# Minibinder design against a PilZ domain-containing protein from Nitrospirota

Target: MKLRYCTRVDTRLPVVFAGESFVGEGTVLNLSVPGCAITSKKAVRSGSYLELKVLFPDQTPPLSVGLARVRWCQGRYFGVEFIRMPGTDQVRLGRLIRNPVVEKPGVSRAIQ

Starting binder: QKKKFYLKKKIVFLLIFIFIYDPKEGKEEKKELEELLKNMPDKKFVKEVKKFAKKMKKARGKEAQKLFSEFIEKVNQ

Co-folded model of the target and the binder:
């Protein structure tokens, strides 16, 4: 399973997503280069496609994902694979994964 | 049908930029929003967007979060 080769960062970032006939909001629980896991009250179907915007608390531009595919659903959780993302957002995602201090309580390494 | 919801989606994402991400920078986004609203066939939705925008100018913190969530629910209906 190739998902285990990618670094995943635990986080709690707001996300807004849109399918062909709905918009939802939720929270990103982990993030990696190929995708993320989301919790939301809005149900989605495995295999469907979404556009996403992941929001940051510090007026950093949202991370835009122009196309993502829902890979699994379990209860209020679902996982997506990022299919299409602007190049600048791909770079920003890579930097976030390398420097994963977002949303962690008490950022345990802040003084170290 | 698909094109109508595509316009709603674009409008929602522009509203995020204008009111949640950076209200000060959004001059180009505000112009784009105005153009999208002119071209939106669903005039009830246009009225809801204008109501939302008016309320969001005054709202902060949890009130703004609540207004946004309520607006998202209306987009789906």
């Amino acid at each position: 399973m190739k998902l285990r080769y990618c670094t995943r960062v635990d986080t709690r970032l707001p996300v807004v997503f849109a399918g062909e006939s709905f918009v939802g909001e939720g929270t990103v629980l982990n993030l990696s280069v190929p995708g993320c896991a989301i919790t939301s009250k809005k149900a989605v179907r495995s295999g469907s496609y979404l556009e996403l915007k992941v929001l940051f608390p510090d007026q950093t531009p949202p991370l835009s994902v122009g196309l993502a595919r829902v890979r699994w659903c379990q209860g209020r959780y679902f996982g997506v694979e990022f299919i299409r993302m602007p190049g600048t957002d791909q770079v920003r995602l890579g930097r976030l994964i390398r420097n994963p201090v977002v949303e962690k309580p008490g950022v345990s390494r802040a003084i170290q | 049908q698909k094109k109508k919801f595509y316009l709603k989606k674009k409008i929602v994402f522009l509203l995020i930029f204008i009111f949640i991400y950076d209200p000060k920078e959004g001059k180009e986004e505000k112009k784009e929003l105005e153009e999208l609203l002119k071209n939106m066939p669903d005039k009830k939705f246009v009225k809801e967007v204008k109501k939302f925008a008016k309320k969001m100018k005054k709202a902060r913190g949890k009130e703004a979060q609540k207004l946004f969530s309520e607006f998202i629910e209306k987009v789906n209906q």

All structures and effects on binding described here are computed predictions, not measurements.

## 1. E32K/N76S

Once E32K/N76S is introduced, the design is predicted to bind far more weakly. Serine at the binder's C-terminal end keeps N76's hydrogen bond to the target's V23 backbone but no longer reaches target F22. The pose shifts, and binder I72 and V75 leave V23. Position 32, in helix 2, makes no lasting contact either way.

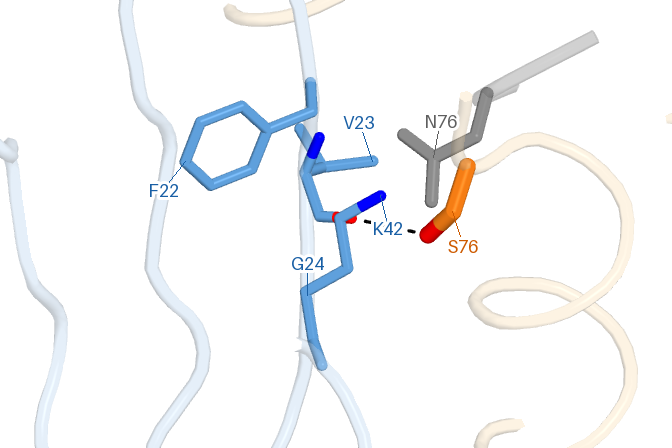
N76S near target F22, V23 and G24, with the old side chain gray, the new one orange and target residues blue. In every panel, a dashed line is a polar contact in that particular model; the description keeps to bonds found in a majority of the models.

## 2. F17Y/Q65K

Grafting F17Y/Q65K onto the starting binder improves its predicted grip. Neither position 17 in helix 1 nor position 65 in helix 4 steadily touches the target, before or after, so the contacts do not explain the gain. Both substitutions carry forward.

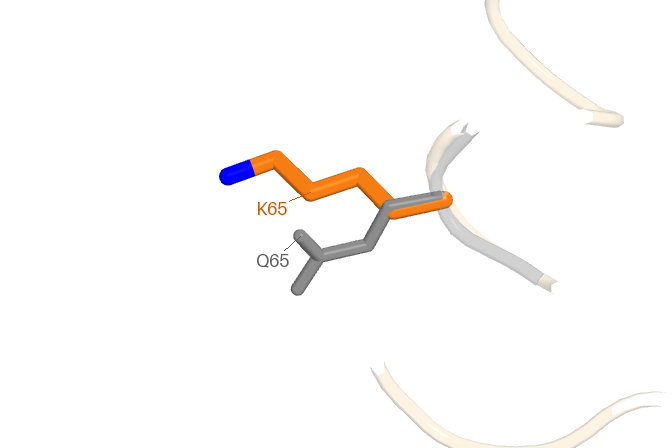
Q65K, with no target residue close enough to draw.

## 3. F5E/Y21L/F68Y

The F5E/Y21L/F68Y variant is predicted to bind far less strongly, and the model cannot place it reliably. Binder F5 had covered target E20 through V23, Y21 the Q59–P62 loop, and F68 target V16. Trading a ring for a negative charge beside target E20 is one plausible cause, but all three sites change together.

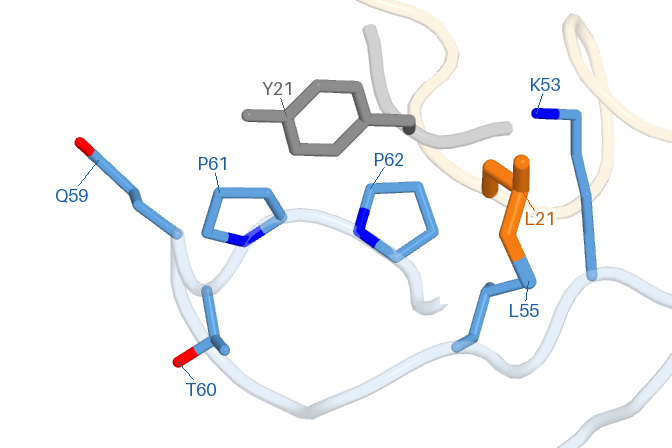
Y21L near target L55 and Q59–P62.

## 4. K9N/F68T

In predicted binding, K9N/F68T is a large step backward from the best design so far. Binder K9 lay against target A18 and formed a salt bridge with E51. The shorter, neutral asparagine instead meets target F22, V23 and the E20 backbone. Threonine gives up F68's hydrophobic contact with target V16. In the shifted pose, binder K10 takes over the salt bridge, but F5 loses target F22 and V23.

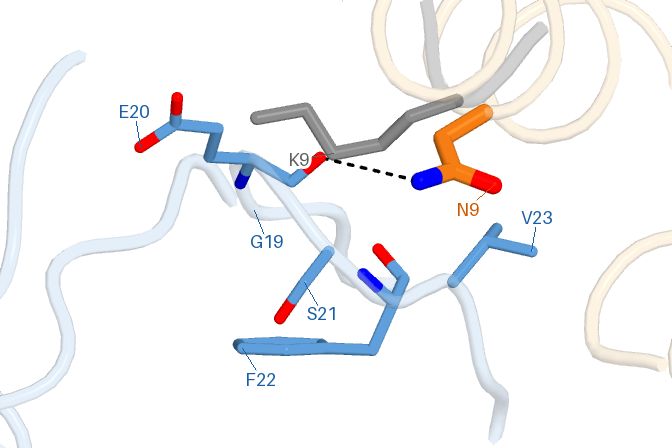
K9N near target G19–V23, with the old binder laid onto the new pose.

## 5. F13A/Y17R/S69Y

With F13A/Y17R/S69Y, the design becomes a far weaker binder in the prediction, with no dependable placement. Alanine removes the ring that spanned target V16, A18, E51 and K53, probably leaving a hollow over these strands. Tyrosine also replaces the small serine that hydrogen-bonded to target E25. Binder Y17 had no regular partner.

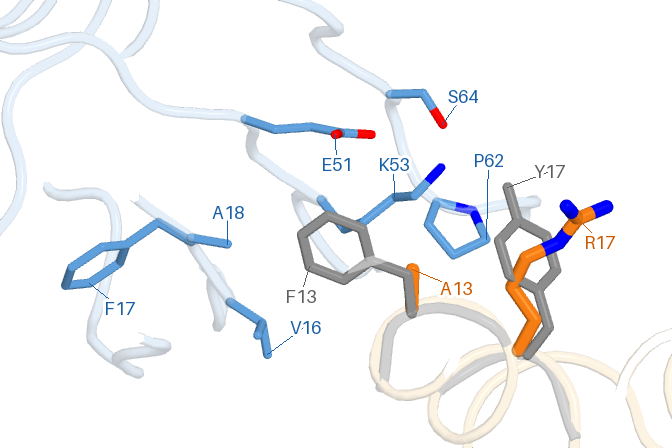
F13A/Y17R near target V16, A18, E51, K53 and P62, with the variant laid onto the earlier design's pose.

## 6. K2Y/F5H/Y21R

Adding K2Y/F5H/Y21R greatly loosens the modelled grip. Histidine at binder position 5 hydrogen-bonds to the backbone of target G19 and E20 but loses V23. Arginine only grazes target Q59 and R109, where Y21 had lain along Q59–P62. Position 2 loses a marginal contact with target E20. The added polar bonds seem not to repay the lost packing.

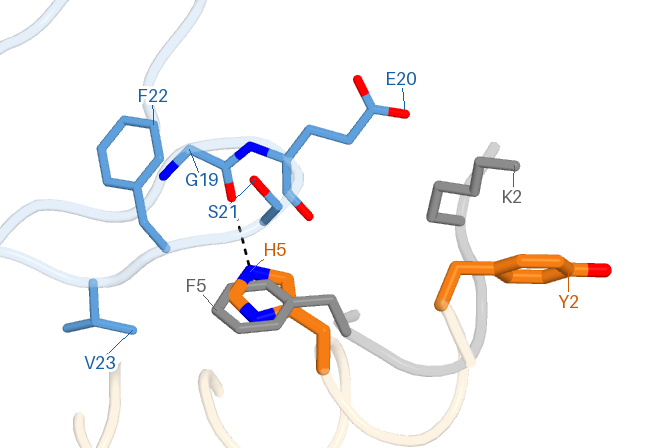
F5H/K2Y near target G19–V23.

## 7. F5Y/I20Y

The F5Y/I20Y variant is expected to bind much less strongly. Like histidine, tyrosine at position 5 finds backbone hydrogen bonds, here to target G19 and F22, and loses V23. This hints that a polar group draws the ring away from its hydrophobic partner. Binder Y20 reaches target L55 and I111, where isoleucine only brushed L55, so its added bulk could also matter.

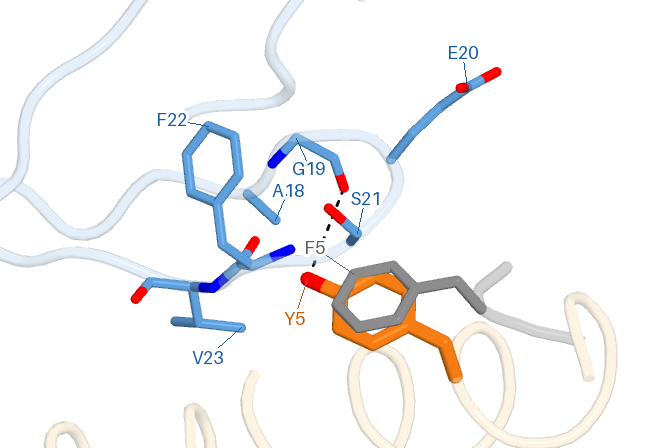
F5Y near target A18–V23.

## 8. I16F/Y17W/Y21M

For predicted binding, I16F/Y17W/Y21M is a step backward. Binder F16 extends from target V16 to P14, V15 and L55, and W17 reaches P62. Methionine, however, touches only target L55 and P62, giving up Y21's hold on Q59–P61, while binder F5 slips off V23. Those losses may outweigh the new packing.

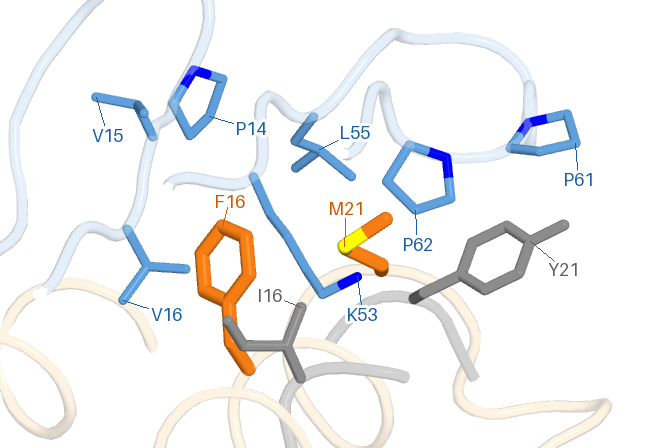
Y21M/I16F near target P14–V16, L55, P61 and P62.

## 9. Q1S/I16V/D42N

Once Q1S/I16V/D42N is introduced, the design is expected to bind more tightly. The smaller valine keeps its contact with target V16 and adds L55. Binder F13 also gains target F17, and N76 settles against V23, suggesting a closer fit. Loop positions 1 and 42 stay off the interface, though an indirect contribution is possible. All three substitutions carry forward.

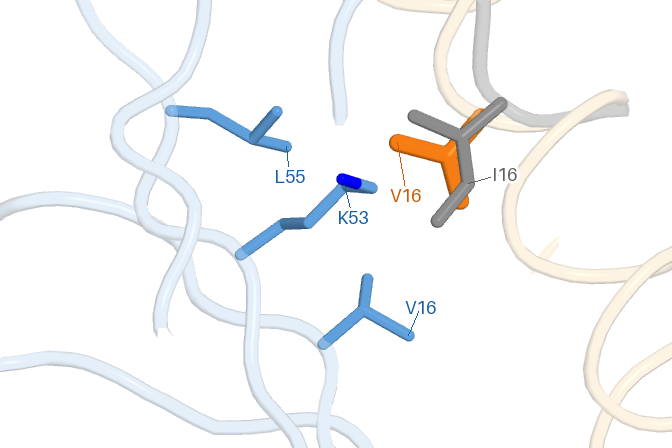
I16V near target V16, K53 and L55.

## 10. E25K/K66R

Grafting E25K/K66R onto the best design so far loosens its predicted grip. One substitution reverses a charge in a binder loop, and the other keeps a positive charge in helix 4. Neither site has a steady target partner before or after, so the contacts leave the loss unexplained.

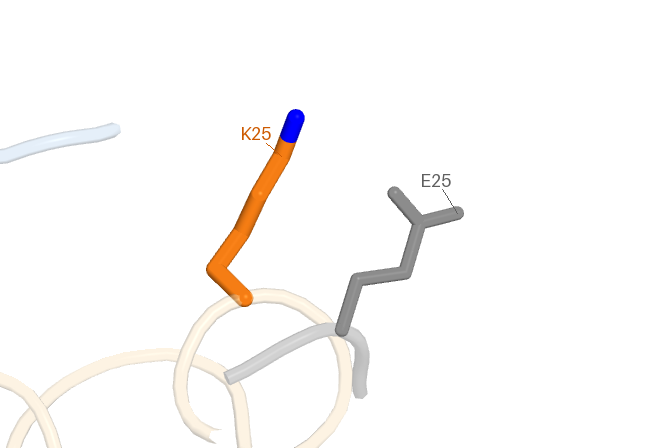
The binder's E25K, with no target residue near enough to show.

## 11. V12Y/F13N/R60Q

The V12Y/F13N/R60Q variant is computed to bind far less strongly. Binder F13 covered target V16–A18, E51 and K53, whereas asparagine merely skims E51. Binder V16 also loses target V16 and L55. Position 12 still meets target V23, and position 60 remains uninvolved. As with F13A, the likely problem is the missing hydrophobic ring in the middle of helix 1.

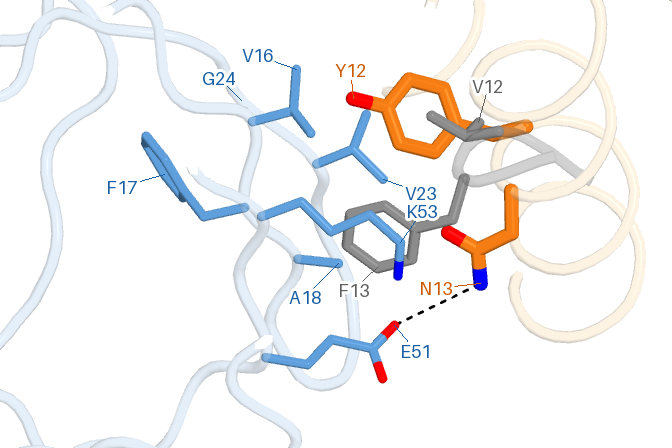
F13N/V12Y near target V16–A18, V23, E51 and K53.

## 12. K9E/Y17F/N76K

In computed binding, K9E/Y17F/N76K is a major setback, and the placement becomes uncertain. Glutamate replaces the lysine that paired with target E51, which would be expected to turn attraction into repulsion. Binder Y17, by now touching target P62, loses its hydroxyl. Lysine replaces the asparagine that met target F22 and hydrogen-bonded to the V23 backbone, so blame may be shared.

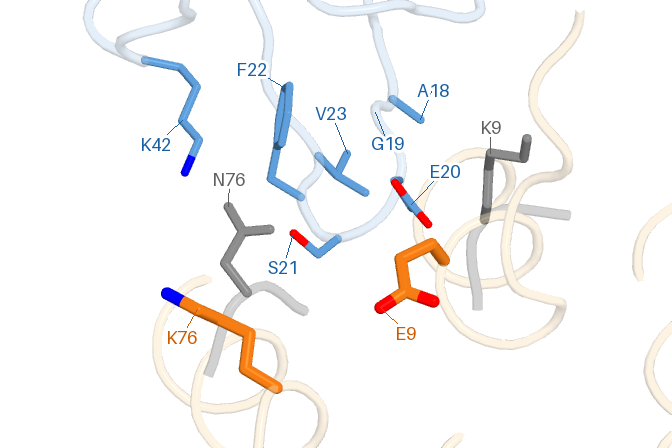
K9E/N76K near target A18–V23 and K42.

## 13. K9R/V12T

With K9R/V12T, the design is predicted to bind about as tightly as before. Arginine preserves the contact with target A18 and the salt bridge to E51, and adds a hydrogen bond to the G19 backbone. Threonine, shaped much like valine, stays against target V23, although binder N76 loses its packing there. A long, positive side chain appears to be what position 9 needs. Neither substitution is kept.

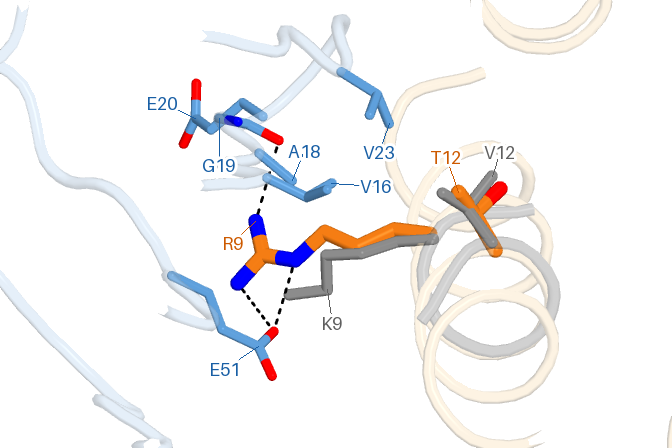
K9R/V12T near target A18, G19, V23 and E51.

## 14. Y21L/G61L

Adding Y21L/G61L weakens the modelled grip. Binder Y21 lay along target Q59–P62 and hydrogen-bonded to the Q59 backbone, while leucine reaches only P62. A flat ring probably suits this proline-containing loop better. Position 61 stays off the target, but replacing a loop glycine could strain the binder.

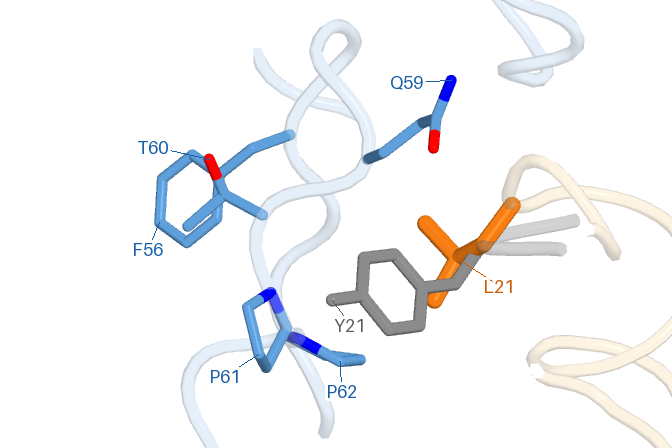
Y21L near target Q59–P62.

## 15. Y17A/A64V/K65R

The Y17A/A64V/K65R variant is predicted to bind less strongly. Alanine loses Y17's contact with target P62, and V64 only grazes target R109–I111. Binder K65 had come to meet target Q112, whereas arginine forms a salt bridge with target E25, hydrogen-bonds to G26 and T27, and touches I111. These gains may be offset along helix 1, where F5, F13 and Y21 all lose interactions.

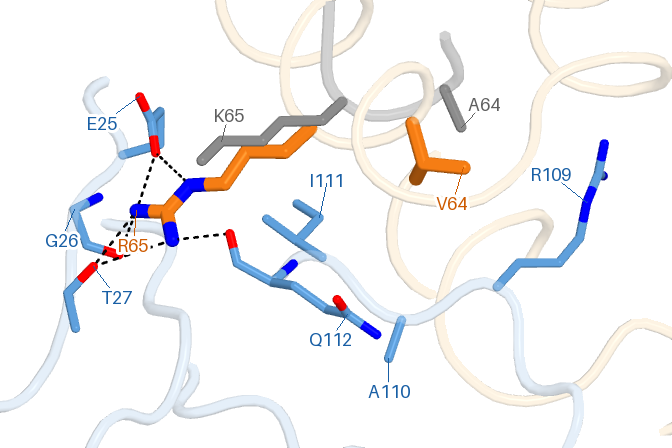
K65R/A64V near target E25–T27 and R109–Q112.

## 16. V16F/D22N/A59R

In predicted binding, V16F/D22N/A59R is an improvement over the best design so far. Phenylalanine keeps target V16 and L55 and extends over P14 and V15. Binder N22 and K24 gain backbone hydrogen bonds to target Q59, and I20 and Y21 close onto L55, although a few contacts elsewhere lapse. R59 stays off the target. F16 also appeared in trial 8, so its value may depend on its neighbors, such as Y21. All three substitutions carry forward.

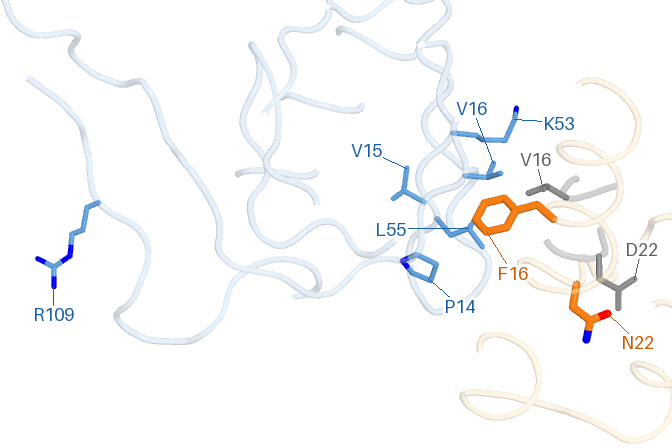
V16F/D22N near target P14–V16 and L55.

## 17. F5L/F16Q/Y17A

Once F5L/F16Q/Y17A is introduced, the design is predicted to bind far more weakly, and its position on the target is unresolved. Helix 1 loses the rings that met target E20–V23, P14–V16 with L55, and P62. Smaller or polar replacements probably cannot cover these surfaces, though their separate effects are unknown.

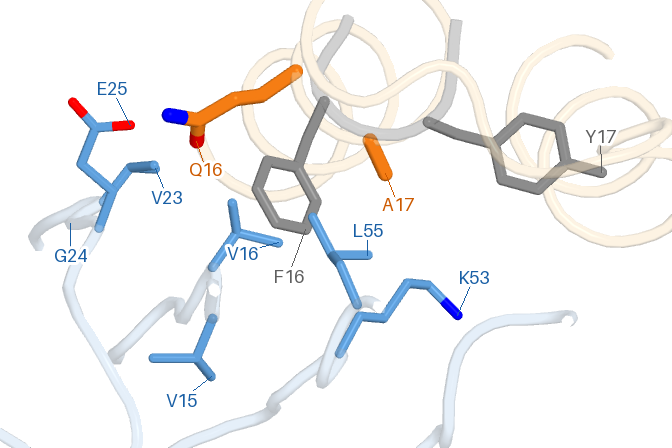
F16Q/Y17A near target V15, V16, K53 and L55.

## The resulting design

The best design overall comes from trial 16 and carries Q1S/I16F/F17Y/D22N/D42N/A59R/Q65K relative to the start. It has a confidently modelled interface and is predicted to bind far better than the starting binder.

Final binder: SKKKFYLKKKIVFLLFYIFIYNPKEGKEEKKELEELLKNMPNKKFVKEVKKFAKKMKKRRGKEAKKLFSEFIEKVNQ

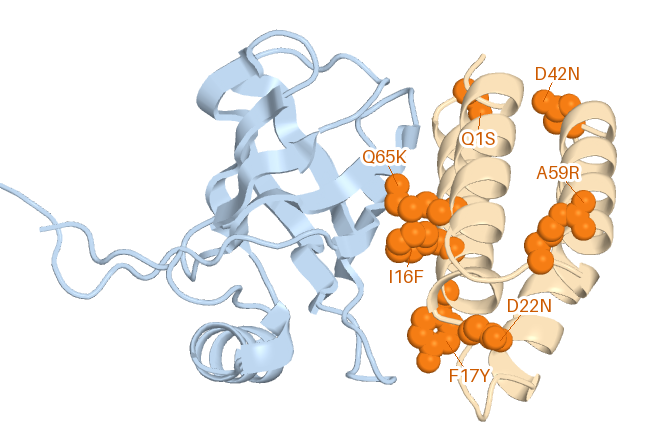
The final complex, with the target pale blue, the binder pale orange and side chains that differ from the start as orange spheres.

## What this target wants

Every trial combines substitutions, so preferences at single positions are inferences. The predictions favor a hydrophobic, largely aromatic face on binder helix 1: F5 against target E20–V23, F13 over V16–A18 and E51–K53, and Y21 along the Q59–P62 loop. Binder position 16 suits a hydrophobic side chain over target V16 and L55, with phenylalanine in the best design. Position 9 suits lysine or arginine, paired with target E51.

In the final model, helix 4 supplies the other side. Binder F68 and I72 cover target V16 and V23–E25, K65 and S69 make polar bonds to E25, E73 pairs with K41, and N76 hydrogen-bonds to the V23 backbone.

The predictions argue against replacing binder F5, F13, Y21, F68 or N76, removing the positive charge at position 9, or accepting extra hydrogen bonds at the cost of hydrophobic coverage.